# Fitting a nanobody to an acidic site on an acyl-CoA dehydrogenase family protein

How does a binder cover a surface where acidic side chains lie among alanines, prolines and aromatic rings? Burying nonpolar atoms is favorable, but taking water away from a carboxylate is costly unless a polar partner replaces it. This is the problem posed by a site on an acyl-CoA dehydrogenase family protein from Methylococcaceae.

Target sequence: MTITENLLNAVRDIEPIIRQYAPEAERERKLSAPVAEAMHRTGLYRMWRPKAFGGYELDPVSGFRIIEAVSRIDSAAGWNLQIAVAHDLFAPWFDDSAAAEIFHADAIPVGAFNPARKAVPVAGGYRISGRTSYVSGAHHATAFIGFANVHDDGELRLDDDGNAVTKIIAVPASEAEIVDNWNTMGMRGSGSHDVAMQDVFIPEHWTAPWRPLQQPGDAYTGRFTA

Starting nanobody: QVQLVESGGALVQPGGSLRLSCAASGFTFRFHEMRWYRQAPGKEREWVAGMSSLFGRTSYEDSVKGRFTISRDDARNTVYLQMNSLKPEDTAVYYCNVDRFYDYWGQGTQVTVSS

Co-folded model of the target and the binder:
């Protein structure tokens, strides 16, 4: 059996759990714990994660087949899965030591990138502040990945071209606050959960420069082994 | 299976000290925030202290600040609560907690502060 076939079988095996808890997830506007645990236990969250961190590094077509299989059972579960596994693609931007802590075998990294958060440099890293709306899967996330603009002495740091200096950041979920956005709870599609951070310290190696993909080979050459 | 086992509860006099331990298994302890709760007779369970994973940030309920200290030993998969300057109102069953898809609880350990 290929890894893809094993994961498709896992989707079939957990289908009763997904169907059973879909009404609860609708009412509570978050993925139910039994479904999240089942998808985690069966390895579905690790389909695109680097092998160095216990992932499968499946090709995109195989990954989307699995996401589609979950989505046919319950679209919210499929969307949760897709958002989580897509963020494993940020692993190559981080130093290996940070990537091992963010994308570990038990991880469910999640993110949203707008609006960018504020990063204030401090000794050894940054203080992060900001609020991101409509974060799918926030309740089961192990880390939040997003953008932050660097501020020096209250002023936006600019590069030589006058653009904001932006970093990719990762923040452990335990350092963030999940806020129920009750003002929008009448609309399922409007997002019911925000993720807020107020002066959260992260070390510099949990940040990465925001750059176009230029050397993806590091992630695929075993850079994360060690 | 996630398991949490508290120990160290005892009868102590006001002003005394006590150290609680919680041994954890069934999950990757290093990556999860650990918390202490307590429940006094006839009251709801209330949060006491928390300690983040990785970066070591601690937080405390106001009535225990300066008296209680949470700590963890990732090599032993154990979280501790050092309780100093104990008062009769600290009398409760103390519970260790982790949130990993579900809220997991230990069996609790009884702390009694009585003259």
């Amino acid at each position: 059996m290929t890894i893809t076939e094993n994961l498709l079988n896992a989707v079939r095996d957990i289908e009763p759990i997904i169907r059973q808890y879909a009404p609860e997830a609708e009412r509570e506007r978050k993925l139910s714990a039994p479904v999240a645990e089942a998808m985690h236990r069966t390895g579905l969250y690790r389909m695109w994660r680097p092998k160095a961190f216990g992932g499968y590094e499946l090709d995109p077509v195989s990954g989307f087949r699995i996401i589609e299989a979950v989505s046919r059972i319950d679209s919210a579960a499929g969307w949760n899965l897709q958002i989580a596994v897509a963020h494993d693609l940020f692993a190559p931007w981080f130093d290996d030591s940070a990537a091992a802590e963010i994308f570990h075998a038990d991880a469910i990294p999640v993110g949203a990138f707008n609006p960018a958060r504020k990063a204030v440099p401090v000794a050894g890293g940054y203080r992060i502040s900001g609020r991101t709306s409509y974060v799918s899967g926030a309740h089961h996330a192990t880390a939040f990945i997003g953008f932050a603009n660097v501020h020096d002495d209250g002023e936006l740091r600019l590069d030589d071209d006058g653009n904001a200096v932006t970093k990719i950041i990762a923040v452990p979920a335990s350092e963030a606050e999940i806020v129920d956005n009750w003002n929008t709870m009448g609309m399922r599609g409007s997002g019911s959960h925000d993720v807020a951070m107020q002066d959260v310290f992260i070390p510099e190696h949990w940040t990465a420069p925001w750059r176009p993909l230029q050397q993806p080979g590091d992630a695929y050459t075993g850079r994360f082994t060690a | 299976q996630v398991q949490l086992v508290e120990s160290g509860g005892a009868l102590v006099q006001p002003g005394g000290s006590l150290r609680l331990s919680c041994a954890a298994s069934g999950f990757t302890f290093r990556f999860h925030e650990m918390r202490w709760y307590r429940q006094a007779p006839g009251k709801e369970r209330e949060w006491v202290a928390g300690m983040s994973s990785l970066f070591g940030r601690t937080s405390y309920e106001d009535s225990v600040k300066g008296r209680f200290t949470i700590s963890r030993d990732d090599a032993r998969n154990t979280v501790y609560l050092q309780m100093n300057s104990l008062k009769p109102e600290d009398t409760a069953v103390y519970y260790c907690n982790v949130d990993r898809f579900y809220d997991y609880w230990g069996q609790g350990t009884q702390v009694t502060v009585s003259s």

All structures and binding changes here are computed from modelled interfaces, and none is measured. Numbering is sequential along each chain and follows no antibody scheme.

In the starting model, the binder's CDR1 loop meets target Glu101, His104 and Asp106. CDR2 lies against the region around target Glu175 and Trp206, while CDR3 reaches Asp106 and the target helix spanning Ala33 to His40. Each variant is built on and compared with the template, the best design so far.

## T28V, R57Y and R100Y

What happens when T28V, R57Y and R100Y are made together?

The variant ranks far lower than the template and has no reliable pose. In the template, binder Arg57 forms a salt bridge with target Glu175 and a hydrogen bond to the Ser174 backbone. Binder Arg100 pairs with target Asp106 and hydrogen-bonds to His40, while binder Thr28 only grazes Asp106. Neutral tyrosines cannot replace the salt bridges, which is a likely cost.

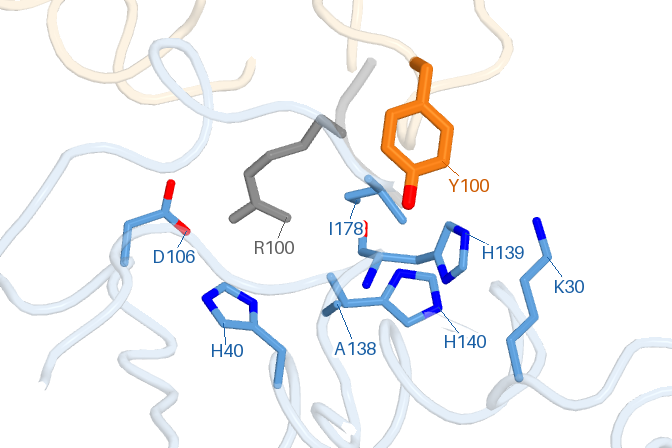
R100Y is overlaid on the template's pose near target His40 and Asp106, with the old side chain gray, the new one orange and target residues blue. Each close-up shows one of several predicted models, with close polar atoms joined by dashes; the text counts only contacts that most of the models share.

## F31R, S52R and Y102R

How do the arginines of F31R, S52R and Y102R fare?

This variant is predicted to bind far worse, and it cannot be placed with confidence. The edits remove binder Phe31 from target Glu101 and His104, binder Tyr102 from target Ala33, Pro34 and Glu37, and the hydrogen bond from binder Ser52 to target Glu175. Each position has an acidic neighbor, yet opposite charge apparently cannot make up for the altered shapes.

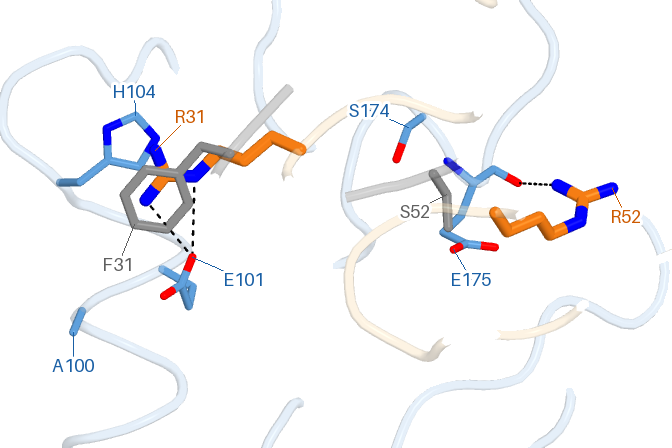
F31R and S52R are shown with target Glu101, His104 and Glu175.

## R57F, R100Y and F101P

What follows from R57F, R100Y and F101P?

Together they are expected to hurt greatly, and no dependable pose emerges. The salt bridges to target Glu175 and Asp106 lose their arginines. Also gone is the ring of binder Phe101, which nestles among target Ala36, Glu37, His40, Ile108 and His140. Proline would probably fill less of that space and could bend the loop, but its share of the loss is unknown.

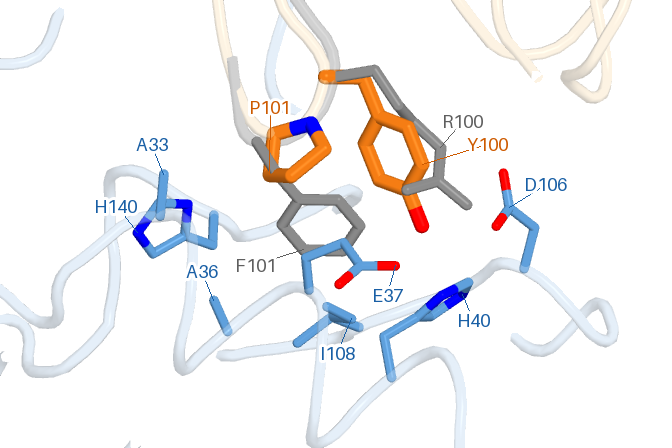
F101P and R100Y are overlaid on the template's pose near target His40, Asp106 and Ile108.

## T28A

Does T28A change the prediction?

It ranks about the same, so the template keeps threonine. Binder Thr28 just brushes target Asp106, whereas Ala28 rests against it. Threonine's hydroxyl and methyl groups therefore seem to contribute little at this edge of CDR1.

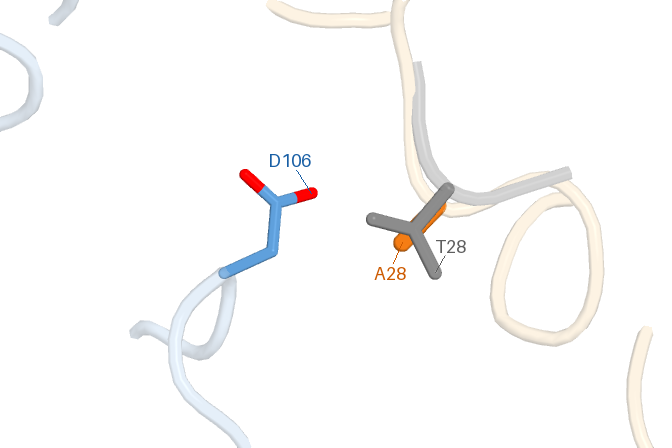
T28A is shown beside target Asp106.

## D103G

What does D103G do in CDR3?

The variant is expected to be a far weaker binder, with no trustworthy pose. Binder Asp103 has no steady contact with the target, so contacts do not explain this result. One possibility is that aspartate supports the loop's shape, while flexible glycine lets the neighboring residues wander.

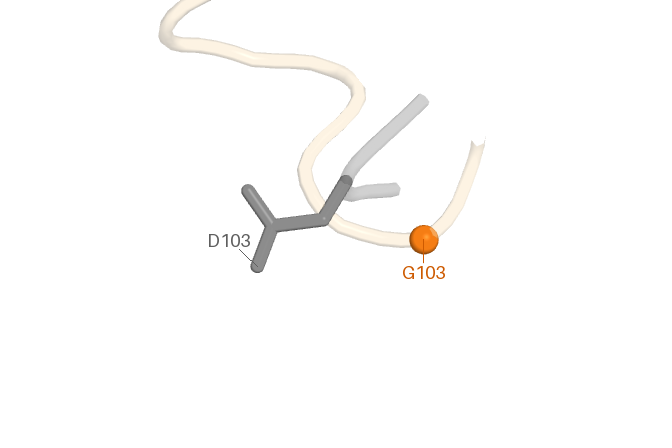
D103G is overlaid on the template's pose, with no target residue near enough to draw.

## T28K, F101Y and Y102F

Where do T28K, F101Y and Y102F leave the design?

It ranks far lower, and its placement is uncertain. In effect, a hydroxyl moves from binder position 102, beside target Ala33 and Pro34, to position 101, whose ring sits against target Ile108 and His140. A polar tip may be hard to bury there. The lysine that replaces binder Thr28 near target Asp106 could also contribute.

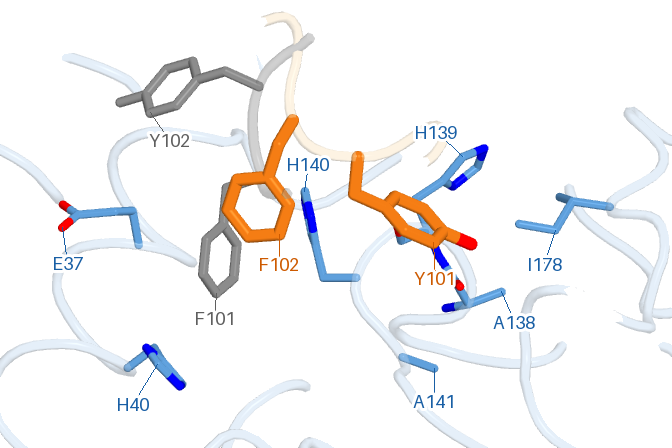
F101Y and Y102F are overlaid on the template's pose near target Glu37, His40 and His140.

## R100Y

What is the effect of R100Y alone?

It is predicted to bind far worse, leaving no convincing pose. Binder Arg100 offers a salt bridge to target Asp106 and a hydrogen bond to target His40. Tyrosine can donate a hydrogen bond, but it lacks arginine's charge and flexible reach, which appear to matter here. This edit alone could account for the losses in both earlier variants containing it, though their other edits may hurt too.

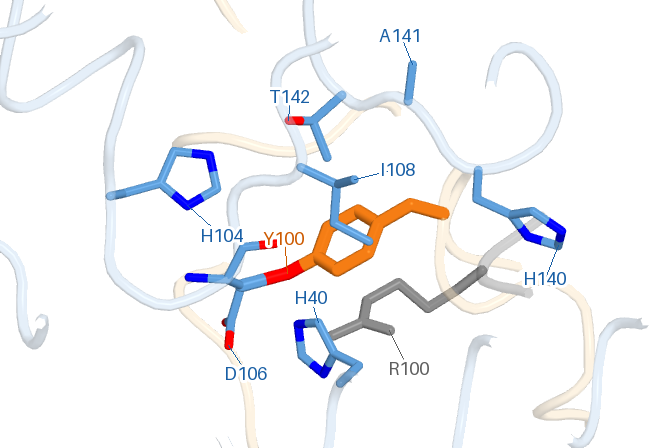
R100Y is shown with target His40, His104 and Asp106.

## S52F, S53D and Y102Q

How does the design respond to S52F, S53D and Y102Q?

These edits are expected to hurt badly, and the pose is unresolved. Binder Ser52 hydrogen-bonds to target Glu175, and binder Ser53 skims target Ser174 and Glu175. Phenylalanine cannot make that bond, and aspartate would bring negative charge near a carboxylate. Glutamine also takes the binder's Tyr102 ring off the target helix, so all three edits are plausible causes.

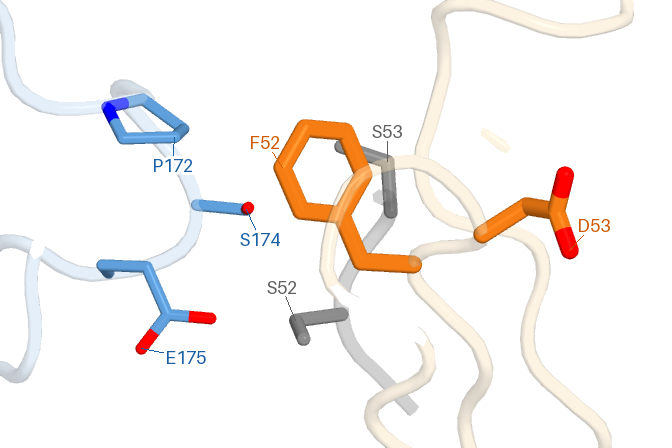
S52F and S53D are shown with target Pro172, Ser174 and Glu175.

## F31M, F101H and Y102L

What comes of F31M, F101H and Y102L?

A far weaker binder is expected, and the model finds no firm placement. Binder Phe31 lies against target Glu101 and His104, while binder Phe101 and Tyr102 cover the target helix. Methionine and leucine are nonpolar but lack flat faces, and histidine is smaller and more polar than phenylalanine. Ring shape may matter at one or more of these positions.

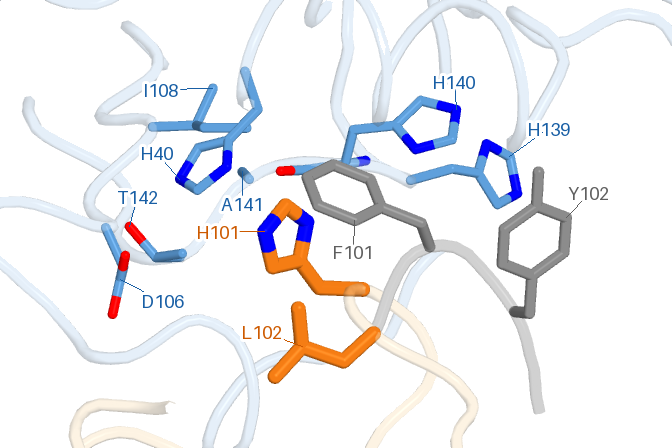
F101H and Y102L are shown with target His40, Ile108 and His140.

## H32Y, L54I and D99N

How do H32Y, L54I and D99N compare with the template?

The variant ranks higher and becomes the template, carrying all three edits forward. Binder His32 hydrogen-bonds to target Asp106, whereas Tyr32 only brushes Asp106 and target Thr142 in this model. Binder Ile54 keeps leucine's contact with target Trp206. Binder Asn99 lightly touches target His139, where Asp99 has no steady partner.

Elsewhere, binder Arg57 and Arg100 lose their hydrogen bonds to the target's Ser174 backbone and His40, so the contacts do not readily explain the gain. Removing a negative charge near an acidic surface may help, but no edit can be credited alone.

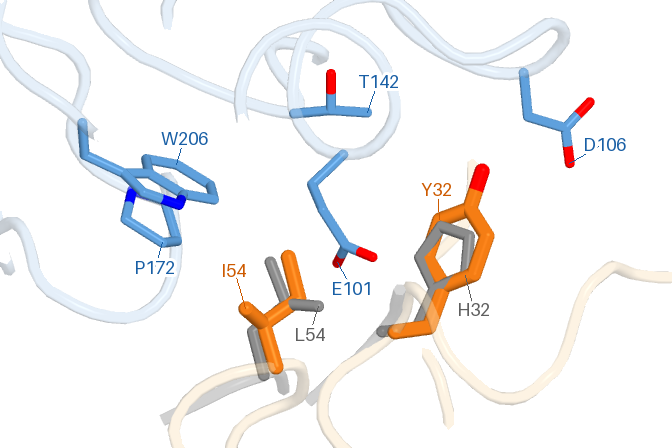
L54I and H32Y are shown with target Asp106, Thr142 and Trp206.

## F101W

What does the larger ring of F101W bring?

The variant is predicted to bind worse, so phenylalanine stays. Binder Trp101 retains contact with target Ala36, Glu37 and His40 and gains Ala33, but it loses Ile108 and His140. The indole seems to lie along the helix without settling into the space that phenylalanine fills.

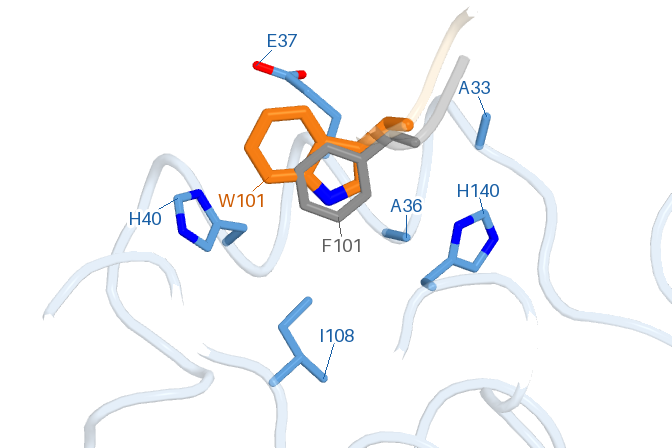
F101W is shown with target Ala33, His40, Ile108 and His140.

## T28A, R100I and F101Y

How do T28A, R100I and F101Y work out in combination?

They rank far lower, with no credible pose. T28A, beside target Asp106, makes little difference on the earlier template, so suspicion falls on the other two. Isoleucine cannot form the salt bridge from binder Arg100 to Asp106, and tyrosine adds a hydroxyl where binder Phe101 fits between the target's helix, Ile108 and His140.

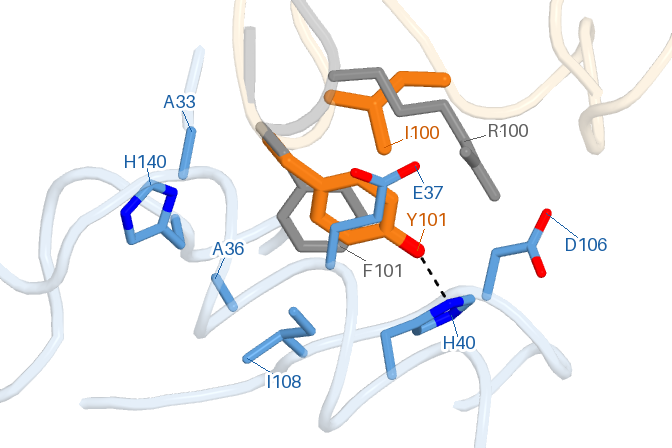
F101Y and R100I are shown with target His40, Asp106 and Ile108.

## T28P

What happens when T28P puts proline in CDR1?

The design is predicted to bind better, and it becomes the template. Binder Pro28 sits against target Asp106, which threonine only grazes, while binder Phe55 loses its contact with target Glu175. Alanine also rests on Asp106 without a gain on the earlier template, so that contact is probably not the whole reason. Proline restricts the backbone and may hold CDR1 in a suitable shape.

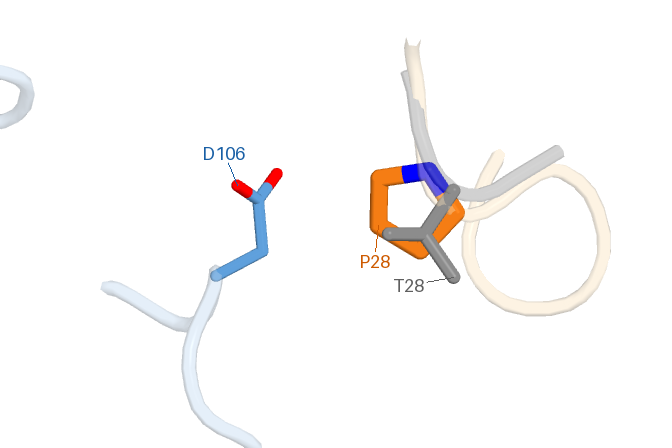
T28P is shown beside target Asp106.

## I54L

Does it matter if I54L restores leucine?

Predicted binding is essentially unchanged, and the template keeps isoleucine. Binder Ile54 now touches target Glu101 and Trp206, while Leu54 touches only Trp206. Either aliphatic side chain seems adequate, which suggests that the earlier three-edit gain owes more to H32Y, D99N or both.

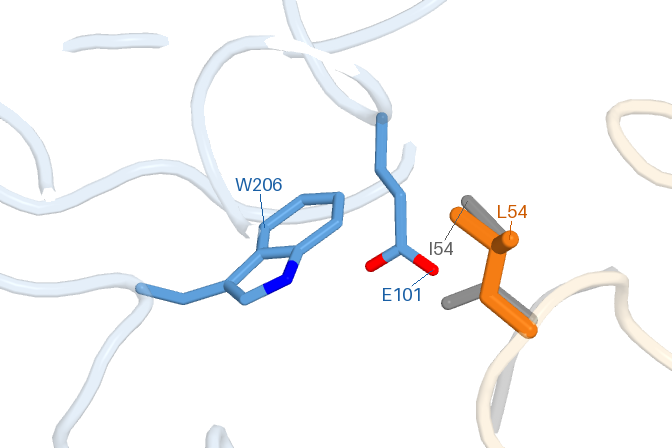
I54L is shown with target Glu101 and Trp206.

## F101W alongside Pro28

How does F101W fare on the template carrying Pro28?

It ranks lower again and is not kept. This time binder Trp101 touches the same target residues as Phe101, namely Ala36, Glu37, His40, Ile108 and His140. Lost contacts therefore cannot explain both tryptophan results. A poorer fit of the bulkier ring is an inference consistent with both.

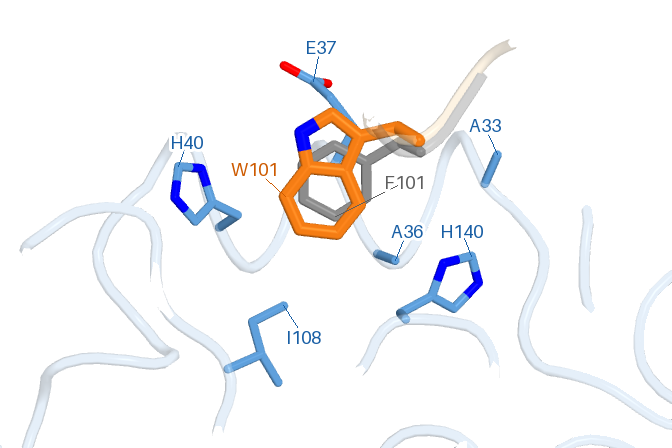
F101W is shown with target Ala36, Glu37, His40, Ile108 and His140.

## F31W, F101N and Y102H

What results from F31W, F101N and Y102H?

The variant is expected to be a far weaker binder, without a reliable pose. Tryptophan enlarges the binder ring that meets target Glu101 and His104. Asparagine and histidine put smaller, polar groups where binder Phe101 and Tyr102 cover the target helix. Lost nonpolar packing is a reasonable explanation, although the three effects cannot be separated.

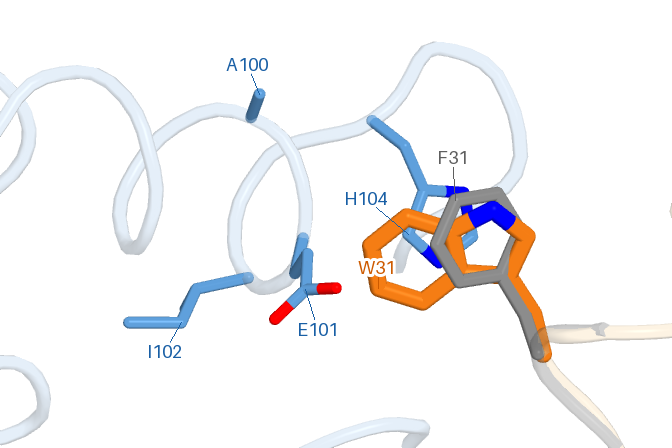
F31W is overlaid on the template's pose near target Glu101 and His104.

## The design with T28P, H32Y, L54I and D99N

Which design ranks highest overall?

The one carrying T28P, H32Y, L54I and D99N ranks far higher than the start, and its interface is predicted with confidence.

Final sequence: QVQLVESGGALVQPGGSLRLSCAASGFPFRFYEMRWYRQAPGKEREWVAGMSSIFGRTSYEDSVKGRFTISRDDARNTVYLQMNSLKPEDTAVYYCNVNRFYDYWGQGTQVTVSS

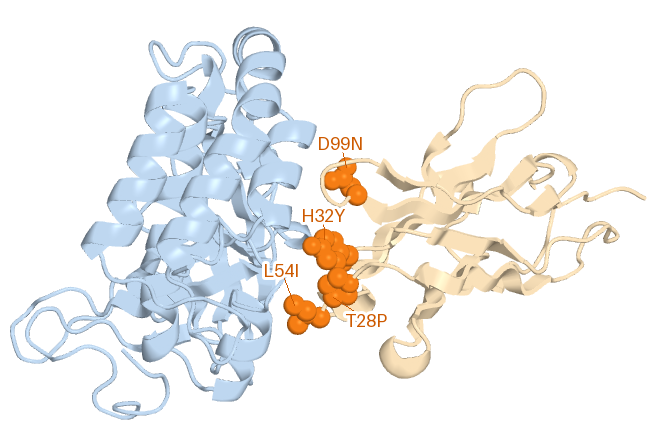
The final complex shows the target in pale blue and the binder in pale orange, with side chains that differ from the start as orange spheres.

What does this target want from a binder?

The predictions favor a CDR3 with arginine at 100, paired with target Asp106, and phenylalanine at 101, seated between the target's helix, Ile108 and His140. They also favor binder Asp103 over glycine, despite its lack of steady contact, and proline at binder position 28. Single edits support each of these preferences.

Other preferences rest on grouped edits or modelled contacts. The binder's aromatic Phe31 and Tyr102 cover target His104 and the helix, respectively, and its Phe55 lies against target Pro172, Ile202, Pro203 and Trp206. Isoleucine or leucine serves at binder position 54, and Tyr32 and Asn99 are best kept together. In the final model, polar partners meet the acids: binder Arg30 pairs with target Glu101, binder Tyr32 hydrogen-bonds to target Asp106, and binder Ser52 and Arg57 engage target Glu175.

The predictions disfavor replacing the binder's Arg100 with a neutral residue or enlarging its Phe101. They also disfavor combinations that put polar groups at binder position 101, crowd position 52 or trade packed rings for arginines, even beside acidic target residues.